# Varying a minibinder against FidL

A lysine sits on a strand of FidL, a protein from Enterobacterales, offering a partner both a long hydrocarbon stem and a charged tip. The site around it includes aliphatic side chains and a strand with backbone available for hydrogen bonding.

Target sequence: MCCGEVRVSEGNEKYRIRKEYDVNVYLSDKNRALIFIDGVFICEDDIPLTVQRTFSFDSVWNENHLLVKNVALDKNPEDNAPDDAFSMIGENDILEFEMLTRDVYLISTAWSKLACNIR

The starting minibinder has 67 residues: PRVKQETFRSGGDTYFHFLVEDEENDGYKIFLYVNNDLLLRKTVTADDDDEAIAIFEEFVKEVKALV

Backbone model:
Amino acid sequence: MCCGEVRVSEGNEKYRIRKEYDVNVYLSDKNRALIFIDGVFICEDDIPLTVQRTFSFDSVWNENHLLVKNVALDKNPEDNAPDDAFSMIGENDILEFEMLTRDVYLISTAWSKLACNIR
Amino acid sequence: PRVKQETFRSGGDTYFHFLVEDEENDGYKIFLYVNNDLLLRKTVTADDDDEAIAIFEEFVKEVKALV
Repeated sequence: MCCGEVRVSEGNEKYRIRKEYDVNVYLSDKNRALIFIDGVFICEDDIPLTVQRTFSFDSVWNENHLLVKNVALDKNPEDNAPDDAFSMIGENDILEFEMLTRDVYLISTAWSKLACNIR
Repeated sequence: PRVKQETFRSGGDTYFHFLVEDEENDGYKIFLYVNNDLLLRKTVTADDDDEAIAIFEEFVKEVKALV
């Protein structure tokens, strides 16, 4: 199962943070997953920081829940944004999958949500 | 695009907005979650992606104005 590109915009007015990411999620039949993030992180009035990174992790399924194991983060050299610029994926997190439409799943943690379409 | 997402935080709550293309019905849907609660699911009639996105952006703007 593969999730196509999702354009994610996130803002926090209190800290003047803005995130503009393209997110691509790939779930392998071999219980491995990849998430590519490409975009900009903007804090206050500063010059936009580059986000170009890949999370890879083992996927341990129980029904519609995915337990995240063995997380690896690979940042491209040009990625100069904080490590927590995208923080949805952590060791031992549980991702819940819910069908929004026939073609779209919602992926949720306790604090974050990401919608993805099936290719 | 088949999926667009806009998220903002206000007053300790997180507002997740999703625009989803429903290819089976040649339409679009908007979902609003506040934290983990689905507050609104709305069918959007639009002729193309640009129109759907404009409706979605206006919806997000209206939510921001209410909170």

All structures and binding effects here come from computer modelling rather than measurement. Each design is compared with the template, the best sequence so far, and its mutations are carried forward only where stated.

## 1. F16W and F18W

Both mutations lie on binder strand 2, where F16 rests against target S112 and K113, and F18 against L106 and A115. The binder with these tryptophans should bind far less avidly than the template. The model cannot place it reliably, perhaps because one or both larger rings crowd the interface.

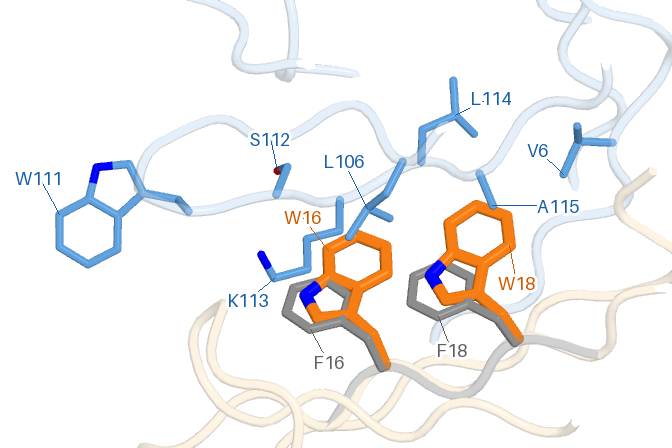
F16W and F18W overlaid on the template's pose, with old side chains gray, new ones orange, and target residues including L106, S112, K113 and A115 blue. Throughout, dashed lines are the polar contacts of just the one model drawn; the text follows the consensus of the predictions, so the two can differ.

## 2. T7K and E24W

T7, on binder strand 1, pairs its backbone with target S9 and G11 and touches E10, while binder loop residue E24 forms a salt bridge with target R102. Predicted binding after T7K and E24W is greatly reduced. No dependable pose emerges. Tryptophan cannot keep the salt bridge, and lysine favors strands less than threonine, so either could contribute.

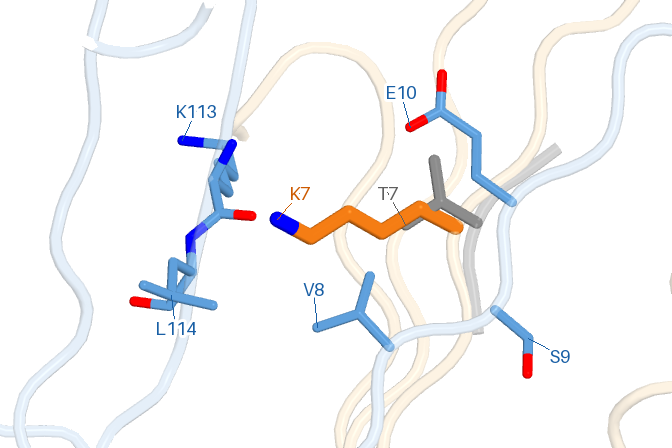
T7K overlaid on the template's pose near target V8, S9 and E10.

## 3. V3A and V20K

V3, on binder strand 1, contacts target V6, V104, A115 and N117, and V20 on strand 2 also meets V104. The model points to a severe impairment. The binding geometry is uncertain, but shrinking one valine and charging the other plausibly suits this nonpolar patch poorly.

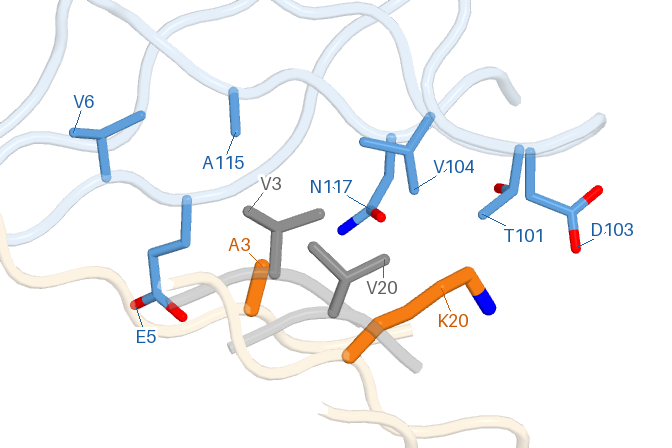
V3A and V20K with target V6, V104, A115 and N117.

## 4. Q5W and N36T

On binder strand 1, Q5 pairs with target R7 and S9, touches V8, and hydrogen bonds to the backbone of K113 and A115. Binder loop residue N36 also bonds to K113. Carrying Q5W and N36T, the binder is expected to attach less firmly. Its placement is unresolved, so lost amide hydrogen bonds are only a possible cause.

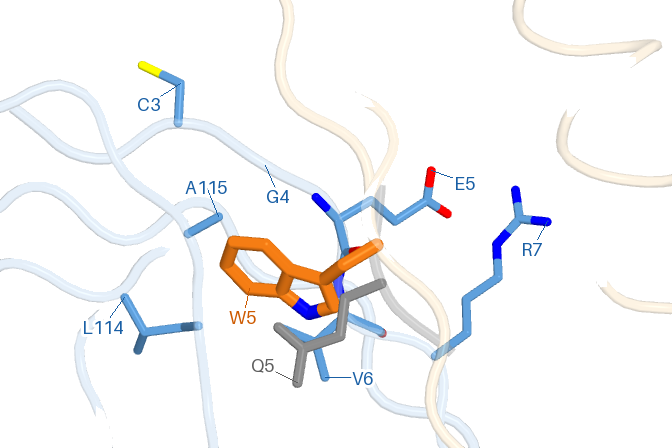
Q5W with target V6, R7 and A115.

## 5. Q5E and E24W

Here the binder's Q5, which bonds to the target backbone, becomes glutamate, and E24, the partner of target R102, becomes tryptophan. Per the model, the pair probably lowers affinity sharply. No trustworthy complex results. Charged glutamate cannot donate hydrogen bonds as glutamine does, which may compound the loss of the salt bridge.

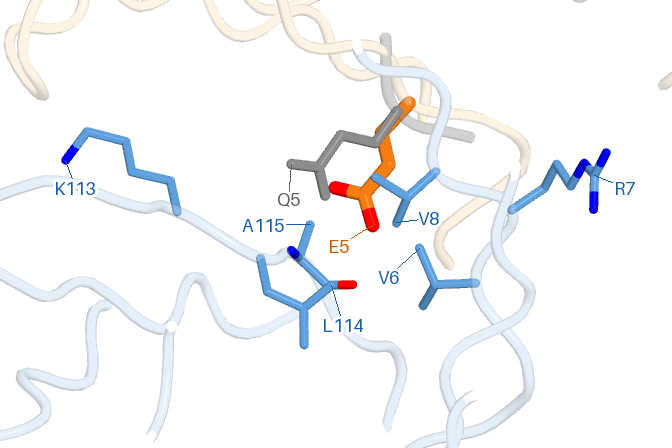
Q5E overlaid on the template's pose near target R7, K113 and A115.

## 6. Q5Y and K29S

Tyrosine now replaces the backbone-bonding Q5 of the binder, and serine replaces K29, a strand 3 residue with no stable target contact. When both are applied, binding should weaken. The model again settles on no pose, and an aromatic ring may be a poor substitute for the amide.

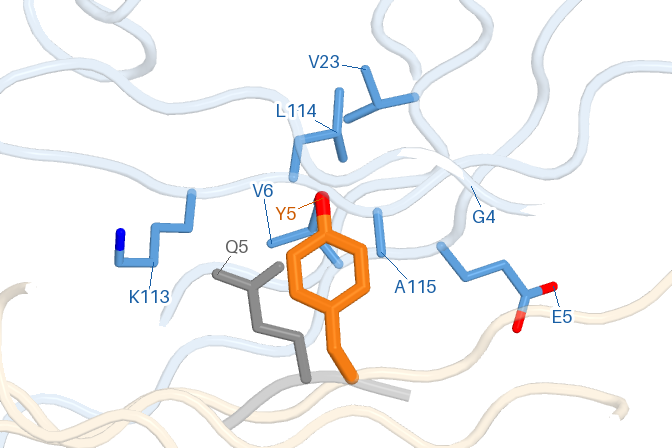
Q5Y with target V6, K113 and A115.

## 7. R2V and K29I

R2, on binder strand 1, only grazes target N117, and binder K29 has no lasting partner on FidL. The binder with R2V and K29I should bind more avidly than the template, and it becomes the new template.

V2 nestles against target V6, V104, A115 and C116 and makes a backbone hydrogen bond to N117. Binder V3 gives up the first three of these, while Q5 gains packing on V6 and A115. Since I29 stays out of the interface, valine's fit to the nonpolar patch is the likelier explanation, although neither mutation is tested alone.

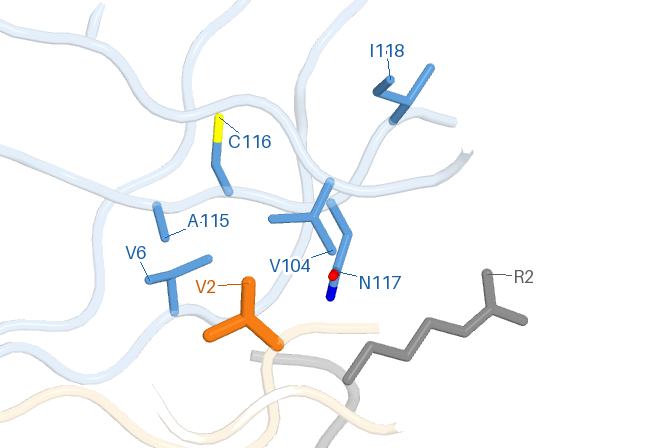
R2V with target V6, V104, A115, C116 and N117.

## 8. Q5W and S10Y

Binder Q5 now touches target V6, V8 and A115 and bonds to the backbone of S9 and A115. S10, further along the binder strand, makes no regular contact. Computed binding after these mutations is reduced. W5 lies against target R7, V8 and S9 without either hydrogen bond, and Y10 adds no contact, suggesting that ring packing cannot replace those bonds.

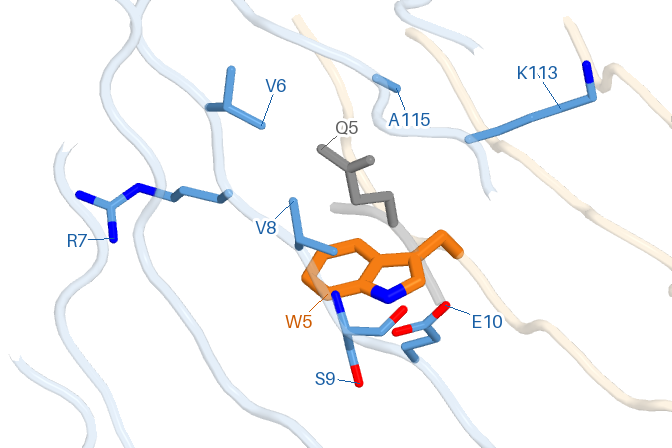
Q5W with target R7, V8, S9 and A115.

## 9. F16W and V20W

Binder F16 covers target S112 and K113, whereas V20 now just brushes T101 and V104. The prediction for the two tryptophans is a probable impairment. W16 additionally reaches target W111, and W20 hydrogen bonds to T101 and D103 and leans on R102. However, binder F18 loses target K113 and V2 loses C116, so the added bulk may disturb packing elsewhere.

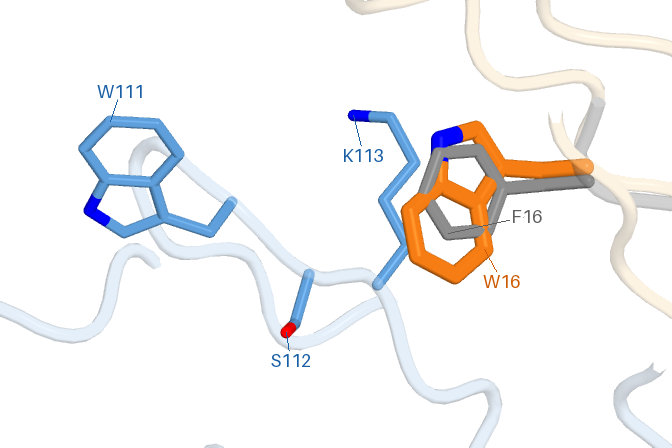
F16W with target W111, S112 and K113.

## 10. Q5A and F18Y

Binder Q5 bonds to the backbone of target S9 and A115, and F18 sits on L106, K113 and A115. Carrying Q5A and F18Y, the binder is predicted to attach less firmly. Y18 gains a hydrogen bond to the K113 backbone, but A5 merely skims target R7, and binder R9 loses its backbone pairing with G11. The new bond apparently does not offset the losses along strand 1.

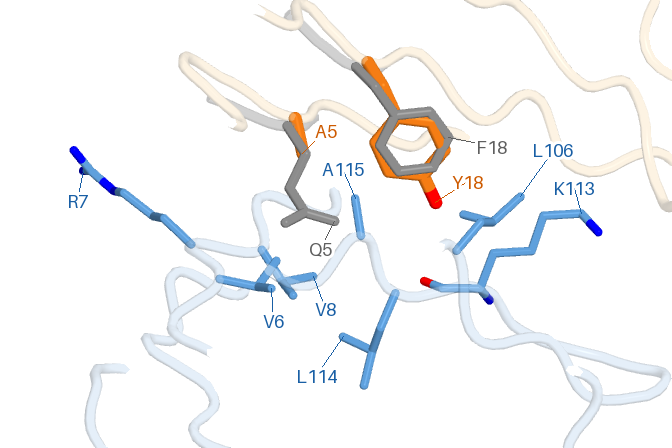
Q5A and F18Y with target R7, L106, K113 and A115.

## 11. F16D and F31V

This design removes two binder rings: F16, against target S112 and K113, and F31 on strand 3, against L100. Per the model, the change probably lowers affinity. D16 retains only K113, with no salt bridge, and V31 falls short of L100. Reduced nonpolar coverage at either position could be responsible.

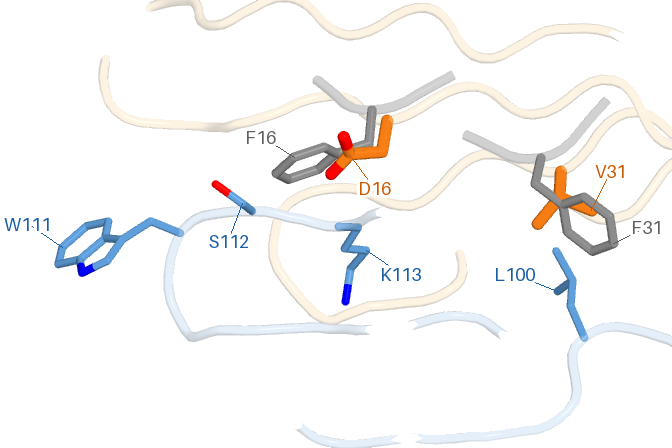
F16D and F31V with target L100, S112 and K113.

## 12. E57D and L66N

Both residues belong to the binder's helix and have no steady contact with FidL. When these mutations are applied, binding should strengthen, and the design becomes the template. Neither new side chain engages the target, though binder V2 gains packing on N117 and R9 gains a salt bridge with E10. Any effect is presumably indirect.

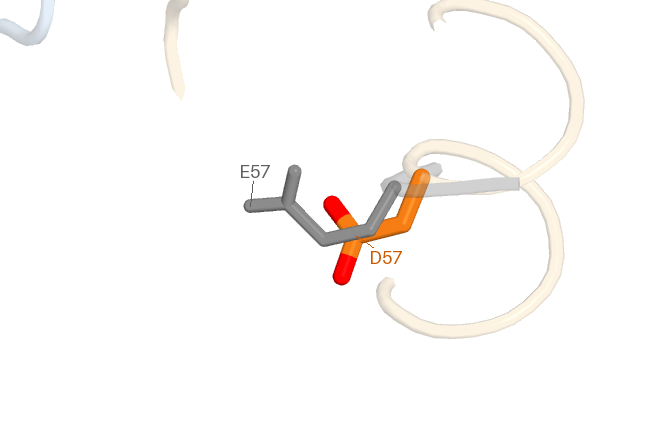
E57D, with no target residue near enough to draw.

## 13. T43D and K64L

T43 on binder strand 4 and K64 on the helix also lie outside the interface. The binder with T43D and K64L should bind more avidly than the template, so both mutations are kept. The contacts are unchanged and do not explain the gain.

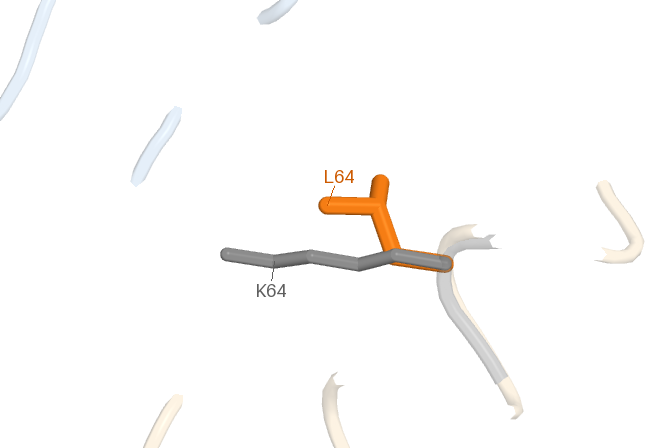
K64L, with no target residue within drawing range.

## 14. E6S and N35Y

E6, on binder strand 1, has no persistent contact in this template, and loop residue N35 lightly touches target K113. Modelled binding after E6S and N35Y is reduced. S6 grazes target S9, and Y35 grazes A110 and K113. Binder R9 loses packing on E10 while V2 gains it on V6, leaving no clear cause.

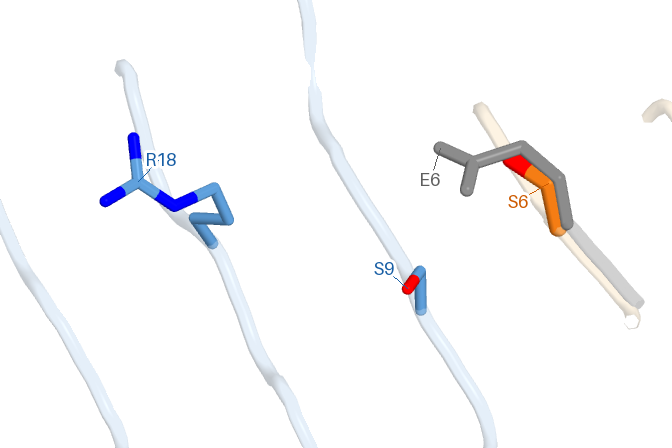
E6S with target S9 and R18.

## 15. E23T and D48S

Of these two binder loop residues, E23 lies near the like-charged target D103, and D48 is outside the interface. The prediction is a probable wash, and the template stays. T23 scarcely meets D103, so the repulsion it removes may have cost little.

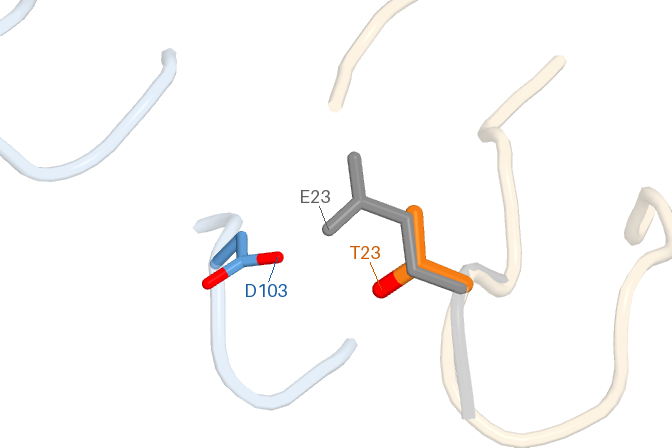
E23T with target D103.

## 16. V2A and F18W

Binder V2 fits against target V104, A115, C116 and N117, and F18 against L106, K113 and A115. Carrying V2A and F18W, the binder is expected to attach far less firmly. A2 keeps only the backbone bond to N117. W18 retains its neighbors, but binder Q5 loses its hold on A115. An uncovered nonpolar patch, crowding by tryptophan, or both may be responsible.

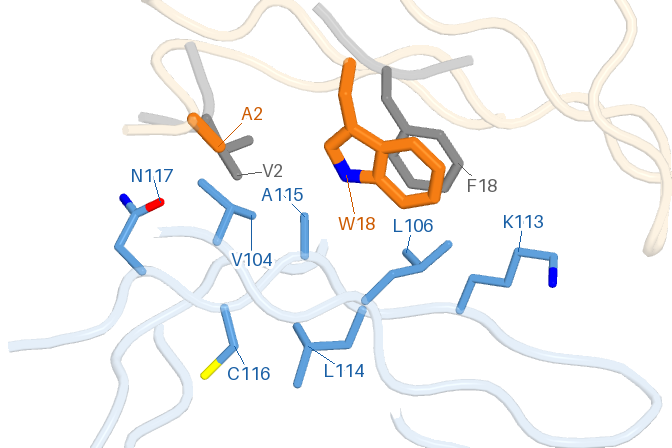
V2A and F18W with target V104, L106, A115 and N117.

## 17. R9L and Y33D

R9, on binder strand 1, forms a salt bridge with target E10, and Y33 on strand 3 spans L100, L106 and K113. Per the model, these mutations probably lower affinity greatly. L9 still touches E10 but cannot pair with its charge. D33 forms a salt bridge with K113 while leaving both target leucines, and that new ion pair seems too little to repay the combined losses.

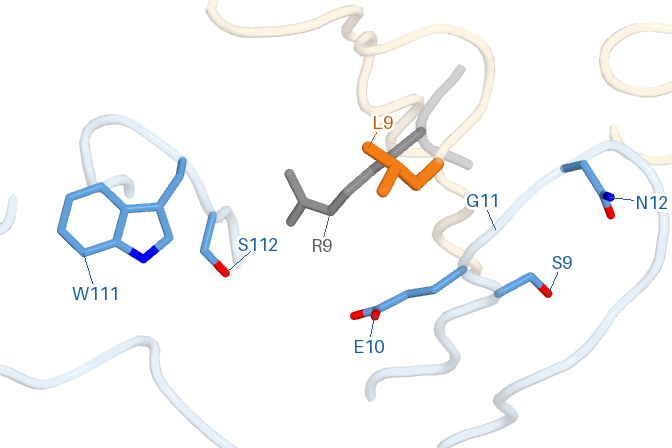
R9L with target E10, G11 and W111.

## 18. F16M and E23H

Binder F16 lies over target S112 and K113, with E23 near target D103. When F16M and E23H are applied, binding should weaken markedly. M16 keeps the same partners and H23 hardly reaches D103, so the contacts offer little explanation. Because an earlier design tolerates threonine at position 23, loss of the flat ring is a reasonable suspect, though histidine may carry its own cost.

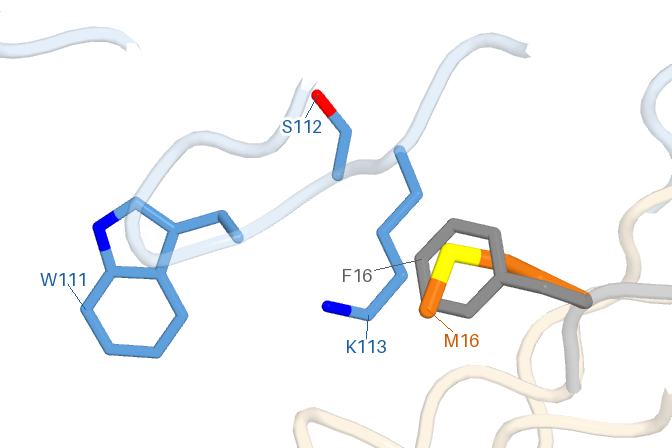
F16M with target W111, S112 and K113.

## What FidL asks of a binder

Design 13 is the best overall and is predicted to bind far better than the start. It carries R2V, K29I, T43D, E57D, K64L and L66N.

Final sequence: PVVKQETFRSGGDTYFHFLVEDEENDGYIIFLYVNNDLLLRKDVTADDDDEAIAIFDEFVKEVLANV

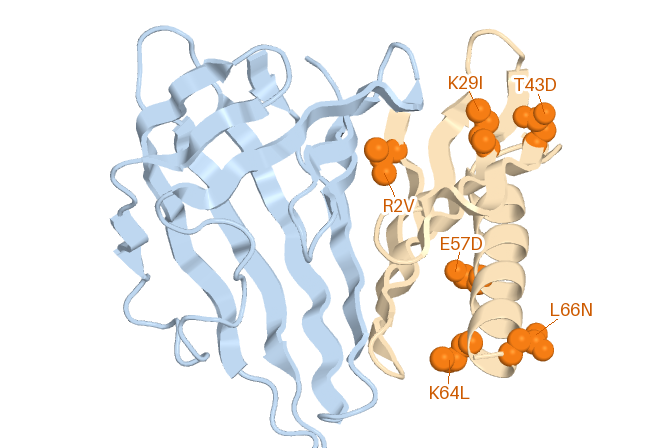
The final complex, with FidL pale blue, the binder pale orange, and side chains that differ from the start as orange spheres.

Along binder strand 1, the predictions favor valine at position 2 against target V104, A115 and C116, and glutamine at 5 bonding to the A115 backbone. T7 pairs its backbone with target S9, and a positive side chain at 9 complements target E10.

Across strands 2 and 3, they favor aromatic residues. Binder F16, F18 and Y33 gather around the target's K113, with F18 and Y33 also covering L106, and F31 and Y33 covering L100. In the binder's loops, acidic E24 meets target R102 and polar N36 hydrogen bonds to K113. Positions outside the interface also affect predicted binding, for reasons the contacts leave open.

The predictions disfavor designs that replace Q5, shrink V2, put tryptophan on strand 2, remove the interface rings, or give up the salt bridges to E10 and R102. Because every design changes two residues at once, each preference at a single position remains an inference.